# Changing a minibinder against a DUF2000 family protein

The target was a DUF2000 family protein from Acidithiobacillus ferrianus, possibly a single domain of it. The site was a mostly helical stretch near its C-terminus, with adjoining loops, where charged and nonpolar side chains lie close together. All structures and all shifts in binding described here came from computation, not experiment.

Target sequence: MNRCVFVIAQDIPVGLVANTAAILSMTLGRNFPNLIGPDLIDGAGTFHRGITTLVLPILKATSEVISTIRSKVLSKDSGDIFVADVSNAAQETKTYEEYAARLQIALEDDLRYLGLCLYGPDSAVRSLTGNLPLFR

Starting binder: GLKLSKKQKAELILEIILAYTAELKARAGTMNEDELDDFRSDLYKDIAAVLAVKDSDVEDEGEEKVKAAYHAAYRNFEKLFEELKRRARQ

Co-folded model of the target and the binder:
């Protein structure tokens, strides 16, 4: 039915890959809270908070390919695909107010993307990302 | 009470970017990576302060030209900043 993928820039440190995925996952979860399963109890009676019900593959690409994918999603009838991004604007700034200011002065080709989250119909998401390798 | 029109905000943003670019040029070669990052953060803080001012209801002509100017100014700042950042890493 629906598919979620993360596309994250290759050739960045592993800590930044992990941080980028974490940021994108928070945005996804806020916008689609039903993706988070219920809290569970284990055999010892201990509670475990619910986590994602989706498999969340992390694909790699160059920043240029990531930008191209984002442009394609935005240029189509994007009501079918949810997109979230992390870019150099987030890396360059220390507070959300600074991030907002940096975005305000950005033109469409000023940003370099570290990652995207795509969530939408399986065939639509696969058509955009099906040729990309997994992060290993 | 201070309120600013969208054009007045754009004019202040332009002035801020130009001032930071001039200061960056004057101090070229004197800052390490951390000092450069703090310098750029200060630029964004000043822009954020302008954006936080309440909008005036006054409609101003020419906002588009001023925005084009501050985008060009920021591109020039960024080009110089990235070169200095690269040199500081060596």
């Amino acid at each position: 039915m629906n598919r979620c993928v993360f596309v994250i820039a290759q050739d960045i440190p592993v800590g930044l890959v992990a941080n980028t995925a974490a940021i994108l996952s928070m945005t996804l979860g806020r916008n689609f809270p039903n993706l988070i399963g219920p809290d569970l109890i284990d055999g010892a009676g201990t509670f475990h908070r619910g986590i994602t019900t989706l498999v969340l593959p992390i694909l790699k690409a160059t920043s240029e390919v990531i930008s191209t994918i984002r442009s394609k999603v935005l240029s189509k009838d994007s009501g079918d695909i949810f997109v979230a991004d992390v870019s150099n604007a987030a890396q360059e700034t220390k507070t959300y107010e600074e991030y907002a200011a940096r975005l305000q002065i950005a033109l469409e080709d000023d940003l370099r993307y570290l990652g995207l989250c795509l969530y939408g119909p399986d065939s639509a998401v696969r058509s955009l990302t099906g040729n990309l390798p997994l992060f290993r | 009470g201070l309120k600013l029109s969208k054009k007045q905000k754009a004019e202040l943003i332009l002035e801020i970017i130009l001032a930071y670019t001039a200061e960056l040029k004057a101090r070229a070669g004197t800052m390490n990576e951390d000092e450069l990052d703090d310098f750029r953060s200060d630029l964004y803080k000043d822009i954020a302060a302008v954006l936080a001012v309440k909008d005036s209801d006054v409609e101003d002509e020419g906002e588009e030209k001023v925005k084009a100017a501050y985008h060009a100014a920021y591109r020039n700042f960024e080009k110089l900043f990235e070169e200095l950042k690269r040199r500081a890493r060596q």

The binder had 90 residues and met the site mainly through its second and third helices. Every change was made in the binder, and residues numbered above 90 belong to the target. Each design was built from and compared with the current lead, initially the starting binder.

## Design 1: L51K

L51K was predicted to diminish binding sharply. Leu51, on binder helix 2, had rested against the target's Ala101 and Gln104, whereas the lysine variant could not be placed reliably. A charged group was probably a poor partner for the alanine methyl and the hydrocarbon part of the glutamine. The change was dropped.

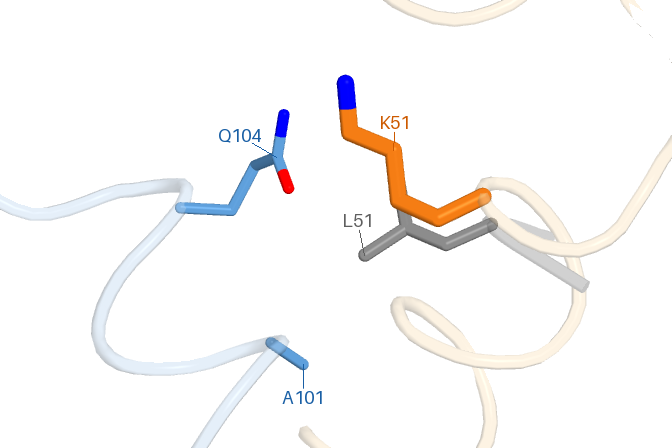
L51K beside target Ala101 and Gln104, with the old side chain gray, the new one orange and target residues blue. In every panel, a dashed line is a polar contact in that particular model; a bond that most other predictions lack is treated as absent in the text.

## Design 2: Y44E, Y70F, Y74D

Together, Y44E, Y70F and Y74D underperformed badly in silico and were discarded. Tyr44 on helix 2 had hydrogen-bonded to the target's Glu92 and Arg102 and covered Thr93 and Glu98. On helix 3, Tyr70 had touched Ile105, while Tyr74 had touched Ile105 and hydrogen-bonded to Arg102. No dependable binding arrangement emerged for the variant. Losing aromatic surface and adding acids near target glutamates could both have hurt, but the individual effects were inseparable.

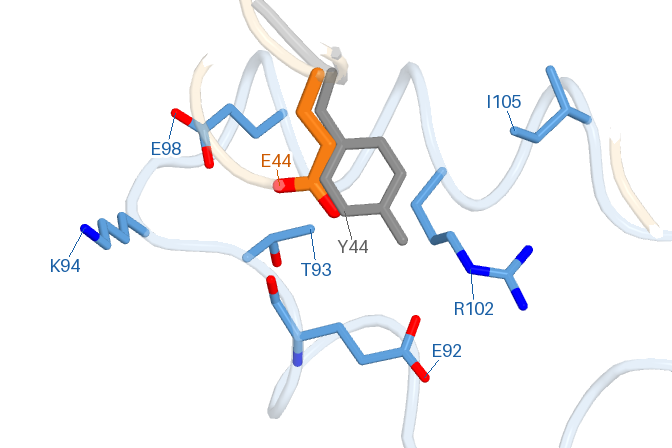
Y44E, with the variant laid onto the earlier design's pose, near target Glu92, Glu98 and Arg102.

## Design 3: I47V, E59D

Pairing I47V with E59D left predicted binding about the same. On helix 2, Ile47 had touched the target's Ala101 and Ile105. The shorter valine kept only Ala101, but binder Tyr44 now reached Ile105, perhaps compensating. Loop position 59 had no lasting target contact with either acid. The current lead stayed.

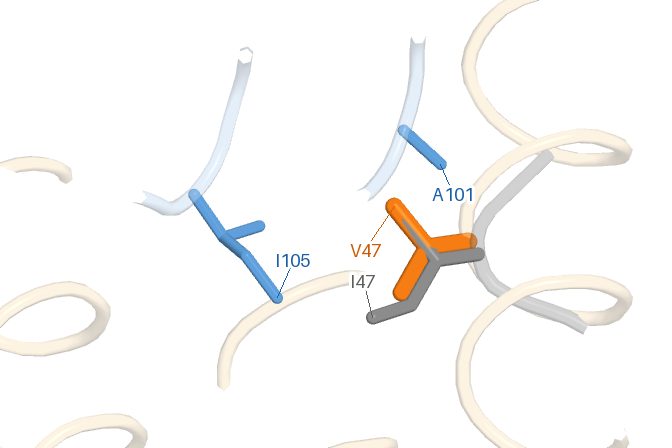
I47V beside target Ala101 and Ile105.

## Design 4: I47V, E78R

I47V with E78R was computed to be roughly neutral and was not kept. Val47 again gave up Ile105 as Tyr44 picked it up, and binder Lys45 left Glu98. On helix 3, Glu78 had formed a salt bridge with the target's Arg102 while lying near the like-charged Glu92. Arginine reversed this, pairing with Glu92 but approaching Arg102. Either charge thus seemed to bring both attraction and repulsion.

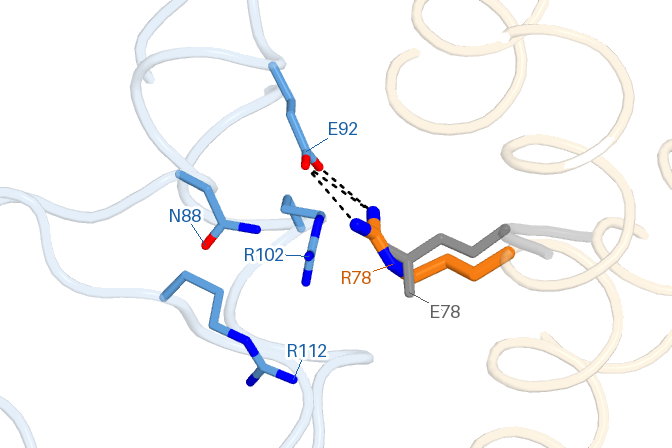
E78R among target Glu92, Arg102 and Arg112.

## Design 5: R75E, E82V

R75E and E82V, both on helix 3, together underperformed in silico and were set aside. Arg75 had grazed the target's Leu107 and Asp110, which glutamate no longer did. Val82 removed a negative charge near Glu92 but found no partner. Any relief there may have been outweighed by replacing a base with an acid near Asp110, though neither change was tested alone.

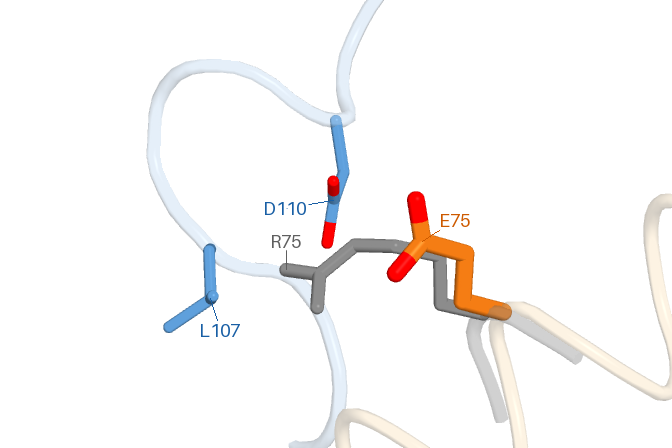
R75E near target Leu107 and Asp110.

## Design 6: I47V

Alone, I47V made no appreciable difference to predicted binding. Valine held the target's Ala101 and ceded Ile105 to binder Tyr44, while Glu78 gained a salt bridge with Arg112. In this setting the lost methyl group appeared dispensable, and the starting binder remained the current lead.

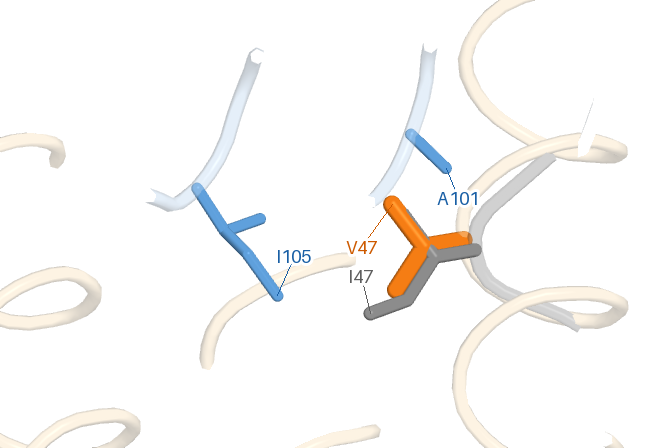
I47V next to target Ala101 and Ile105.

## Design 7: I13F, E15K, A72E

The combination of I13F, E15K and A72E was predicted to boost binding, and it became the current lead. Ile13, on helix 1, had only brushed the target's Ile105, whereas the larger phenylalanine lay against Gln104. Positions 15 and 72 had no persistent target contact before or after. Elsewhere, binder Glu78 paired with Arg112. The ring's longer reach was a plausible cause, but this design could not separate it from the charge changes.

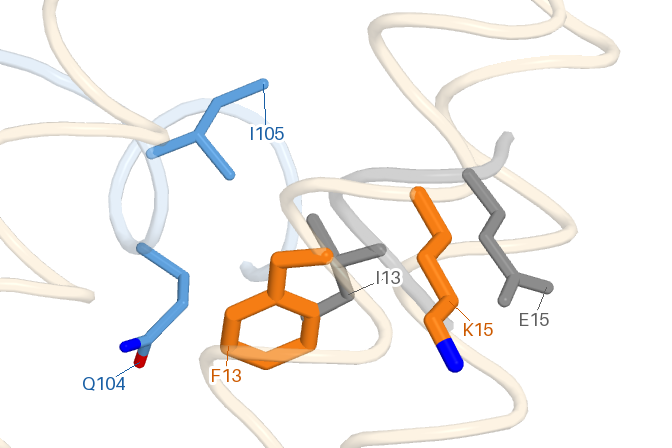
I13F and E15K, with target Gln104 and Ile105.

## Design 8: L51F

L51F was computed to be unfavorable and was dropped. Leucine had touched the target's Ala101 and Gln104, but phenylalanine kept only Gln104. A hydrogen bond from binder Tyr70 to Gln104, present in the current lead, also disappeared. Together with the lysine result, this suggested that position 51 needed leucine's shape as well as its nonpolar character.

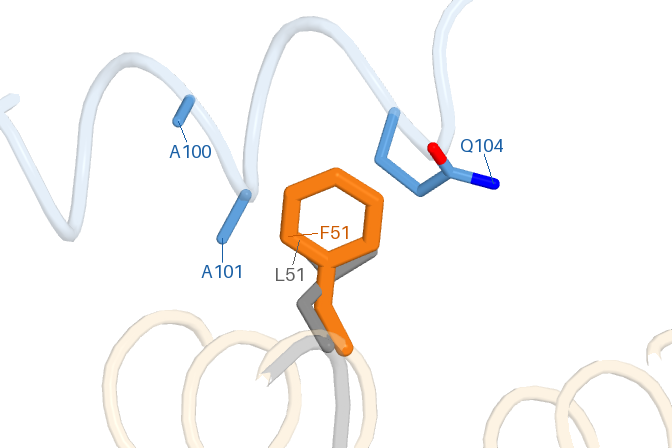
L51F beside target Ala100, Ala101 and Gln104.

## Design 9: Y74F

Y74F underperformed the current lead in silico. The ring still lay against the target's Arg102 and Ile105, but without a hydroxyl it could not hydrogen-bond to Arg102. Binder Glu78 also lost its salt bridge with Arg112. Since only the hydroxyl had been removed, that group appeared to contribute something the ring could not. Tyrosine stayed.

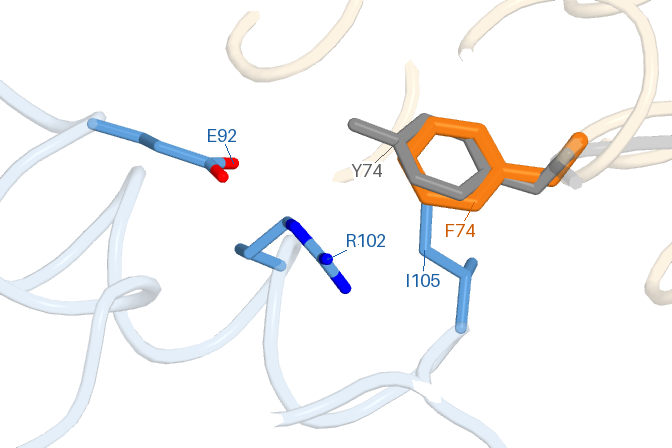
Y74F near target Glu92, Arg102 and Ile105.

## Design 10: F13I, E35D, Y74F

Combined, F13I, E35D and Y74F were predicted to diminish binding, and none was kept. Ile13 gave up the target's Gln104 and merely skimmed Ile105, Phe74 lacked the hydrogen bond to Arg102, and position 35 on helix 2 remained uninvolved. The Lys45–Glu98, Tyr70–Gln104 and Glu78–Arg112 contacts also lapsed. Y74F had already been unfavorable alone, so the share owed to F13I was unclear.

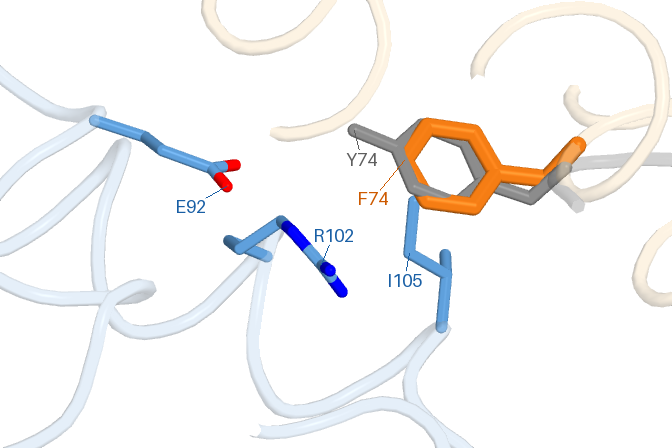
Y74F with target Glu92, Arg102 and Ile105.

## Design 11: K45L, A48R, R75Q

K45L, A48R and R75Q were computed to be highly unfavorable as a set and were discarded. On helix 2, Lys45 had leaned on the target's Glu98 and Ala48 on Glu97, while Arg75 had formed a salt bridge with Asp110. The variant's position on the target was uncertain. Arginine may have been too bulky for the alanine's place, and removing positive charges beside target acids may also have been costly.

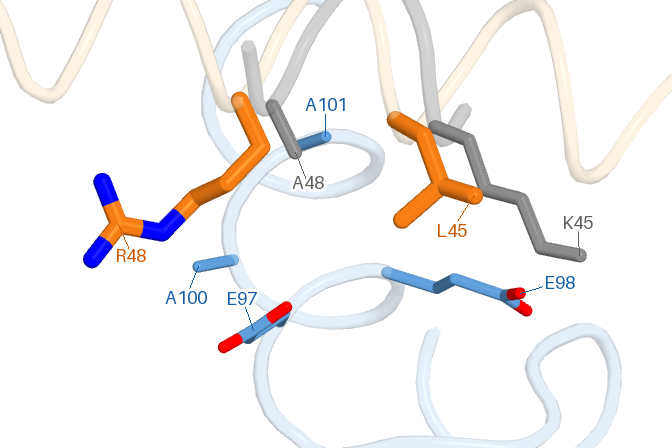
A48R and K45L opposite target Glu97, Glu98 and Ala101.

## Design 12: F13M, Y70W

F13M with Y70W underperformed in silico, leaving the current lead in place. Methionine lost the ring's contact with the target's Gln104 and only grazed Ile105. Trp70 still touched Ile105 but lacked tyrosine's hydrogen bond to Gln104. The Lys45–Glu98, Ile47–Ala101 and His71–Ile105 side-chain contacts went too. The bulky indole may have disturbed its neighbors, although either change could have contributed.

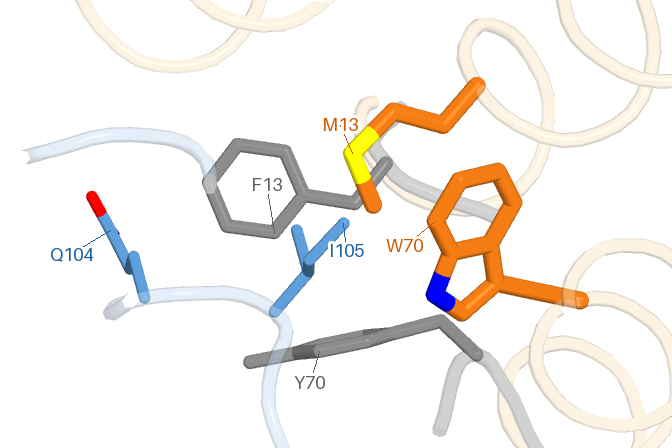
Y70W and F13M beside target Gln104 and Ile105.

## Design 13: K45R, Y74H, R75L

A steep drop in binding was predicted for K45R, Y74H and R75L together, and they were not retained. The original residues had supplied the Lys45–Glu98 contact, Tyr74's hold on Arg102 and Ile105, and the Arg75–Asp110 salt bridge. The variant yielded no trustworthy complex to inspect. Histidine's shorter reach and leucine's lack of charge were possible causes, while K45R at least preserved charge.

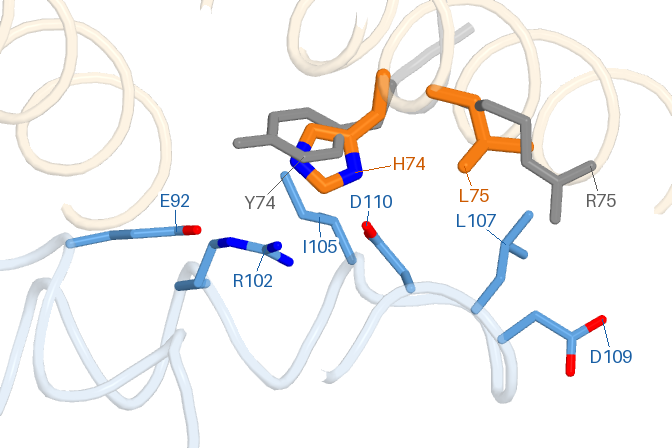
Y74H and R75L near target Arg102, Ile105, Leu107 and Asp110.

## Design 14: I47V

Made on the current lead from design 7, I47V outperformed it in silico and took its place. This time valine kept both the target's Ala101 and Ile105. Binder Phe13 and Ile17 also closed onto Ile105, and Arg40 formed a salt bridge with Glu92, although the Tyr44–Glu92 hydrogen bond and Glu78–Arg112 pair were lost. With phenylalanine at position 13, the smaller valine may have let helix 1 settle around Ile105. A change that had been neutral earlier thus depended on its background.

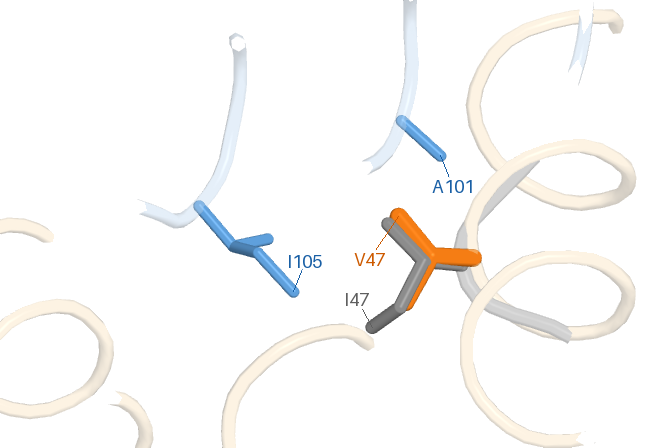
I47V alongside target Ala101 and Ile105.

## Design 15: F13V, H71W

F13V with H71W was predicted to diminish binding greatly and was dropped. Phe13 had covered the target's Gln104 and Ile105, but valine scarcely reached Ile105. On helix 3, Trp71 kept histidine's contacts with the Ile105 and Leu107 side chains but not its hydrogen bond to the Ile105 backbone. Binder Ile17 and Val47 left Ile105, and Tyr70 lost its bond to Gln104. Tyr44 regained Glu92, which apparently could not offset the loosening around Ile105.

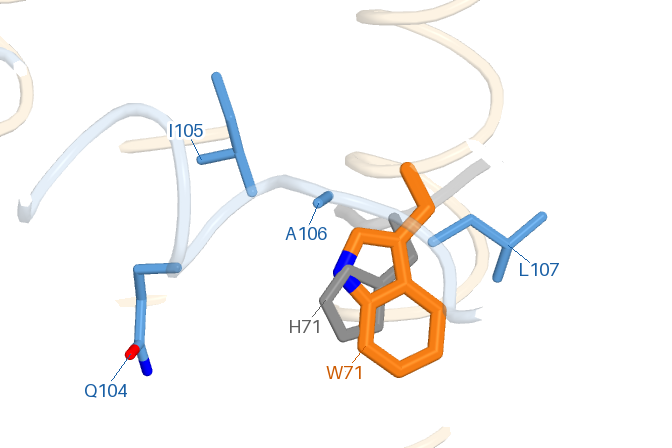
F13V was paired with H71W, the change shown here near target Ile105, Ala106 and Leu107.

## Design 16: H71R, E82R

H71R and E82R were together computed to be favorable, and the design became the current lead. Arg71 gave up histidine's contacts with the target's Ile105 but kept Leu107, hydrogen-bonded to the Ala106 backbone and formed a salt bridge with Glu108. Arginine's length and charged tip seemed suited to this stretch. Arg82 found no stable partner but removed an acid near Glu92. Binder Arg75 settled against Leu107, while Arg40 lost its nonpolar contact with Glu92 and kept the salt bridge. Either change, or both, could have produced the gain.

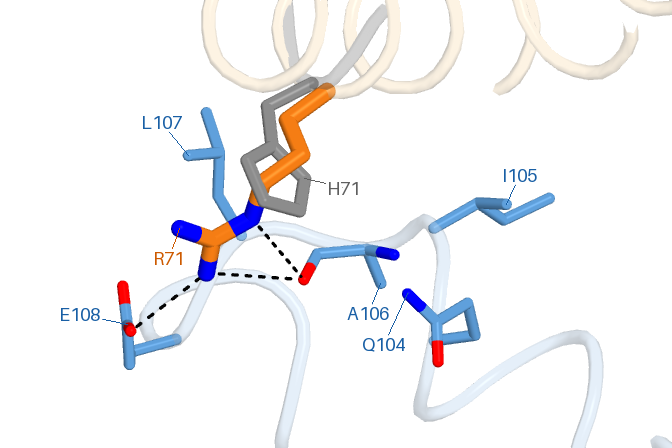
H71R near target Ala106, Leu107 and Glu108.

## Design 17: F13I

On its own, F13I underperformed the current lead by a wide margin in silico. Phenylalanine had covered the target's Gln104 and Ile105, whereas isoleucine made only glancing contact with Ile105. Binder Val47 lost Ile105 and Arg71 lost its bond to Ala106, while Arg40 moved toward Glu92 and away from Arg102. This isolated change supported the ring's importance, consistent with the poorer designs carrying methionine or valine. Phe13 stayed.

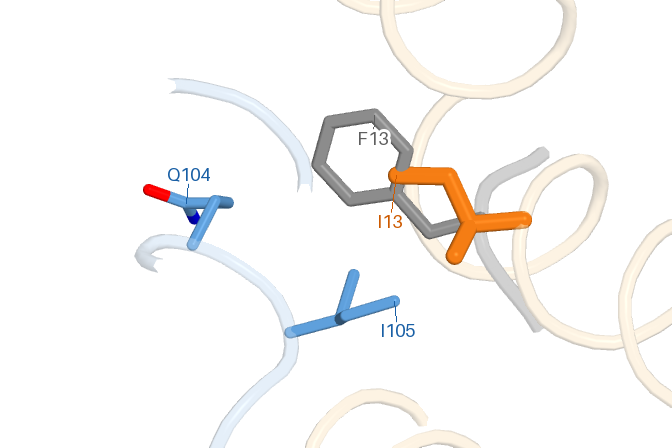
F13I beside target Gln104 and Ile105.

## Design 18: Y74F, K79R

Y74F with K79R was computed to be strongly unfavorable and was discarded. Phe74 still touched the target's Arg102 and Ile105 but lost Ala106 and the hydrogen bond to Arg102. Binder Arg71 let go of both Ala106 and Glu108, and Arg40 shifted toward Glu92. Position 79 on helix 3 did not engage the target with either side chain. Given design 9, the missing hydroxyl was the likelier cause.

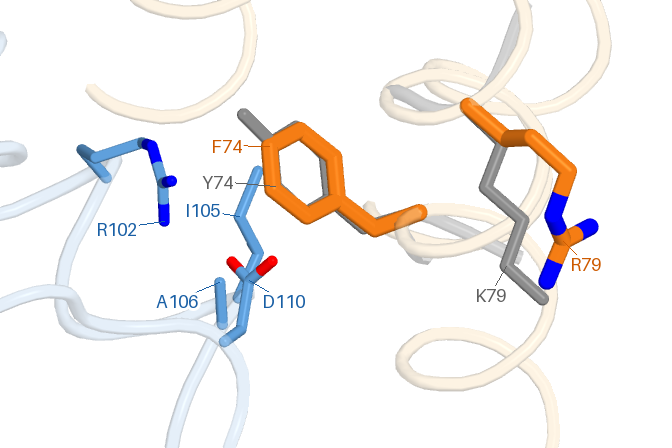
Y74F and K79R, with target Arg102, Ile105, Ala106 and Asp110.

## Design 19: R40M, E72Q

R40M and E72Q together were predicted to diminish binding markedly, so the current lead stood. Arg40 on helix 2 had paired with the target's Glu92 despite lying near Arg102, and Glu72 had grazed Leu107. Neither replacement held on to the target. Binder Phe13 also lost Ile105, and Arg71 lost Ala106 and Glu108. The missing Arg40 salt bridge may have let the binder shift, but the local contacts did not fully explain those distant losses.

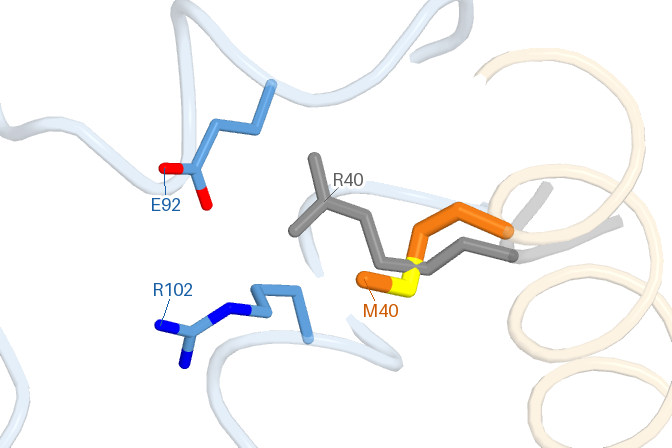
R40M near target Glu92 and Arg102.

## What the predictions favor

Design 16 was the best overall and far outperformed the starting binder in silico. It carried I13F, E15K, I47V, H71R, A72E and E82R, and its interface was modelled with confidence.

Final binder: GLKLSKKQKAELFLKIILAYTAELKARAGTMNEDELDDFRSDLYKDVAAVLAVKDSDVEDEGEEKVKAAYREAYRNFEKLFRELKRRARQ

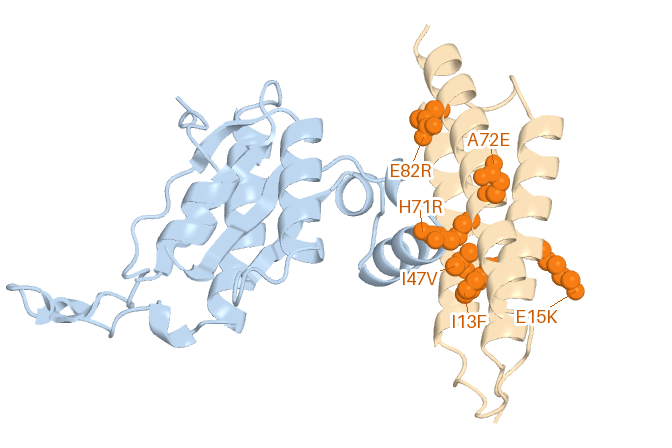
The final complex, with the target pale blue, the binder pale orange and side chains that differ from the start as orange spheres.

The predictions favored enclosing the target's Ala101, Gln104 and Ile105 with well-fitted nonpolar surface. That meant phenylalanine at binder position 13, leucine at 51 and, in that background, valine at 47, supported by Ile17. Tyrosines combined ring contact with hydrogen bonding, Tyr44 and Tyr74 to the target's Arg102 and Tyr70 to Gln104. Of these, only the Tyr74 hydroxyl was tested in isolation.

Around this center, the favored design met target acids with arginines: Arg40 for Glu92 and Arg71 for Glu108. Arg75 lay against Leu107, Lys45 against Glu98 and the small Ala48 against Glu97, though evidence for these five positions came only from combined changes. Binder Asp38, paired with Lys94, and Ser41, hydrogen-bonded to Glu98, were never varied. Position 78 appeared to tolerate either charge.

The predictions argued against lysine or phenylalanine at 51, smaller or nonaromatic side chains at 13, and removing the hydroxyl at 74. Less conclusively, they disfavored tryptophan at 70 or 71, a bulky residue at 48, and giving up the positive charge at 40 or 75.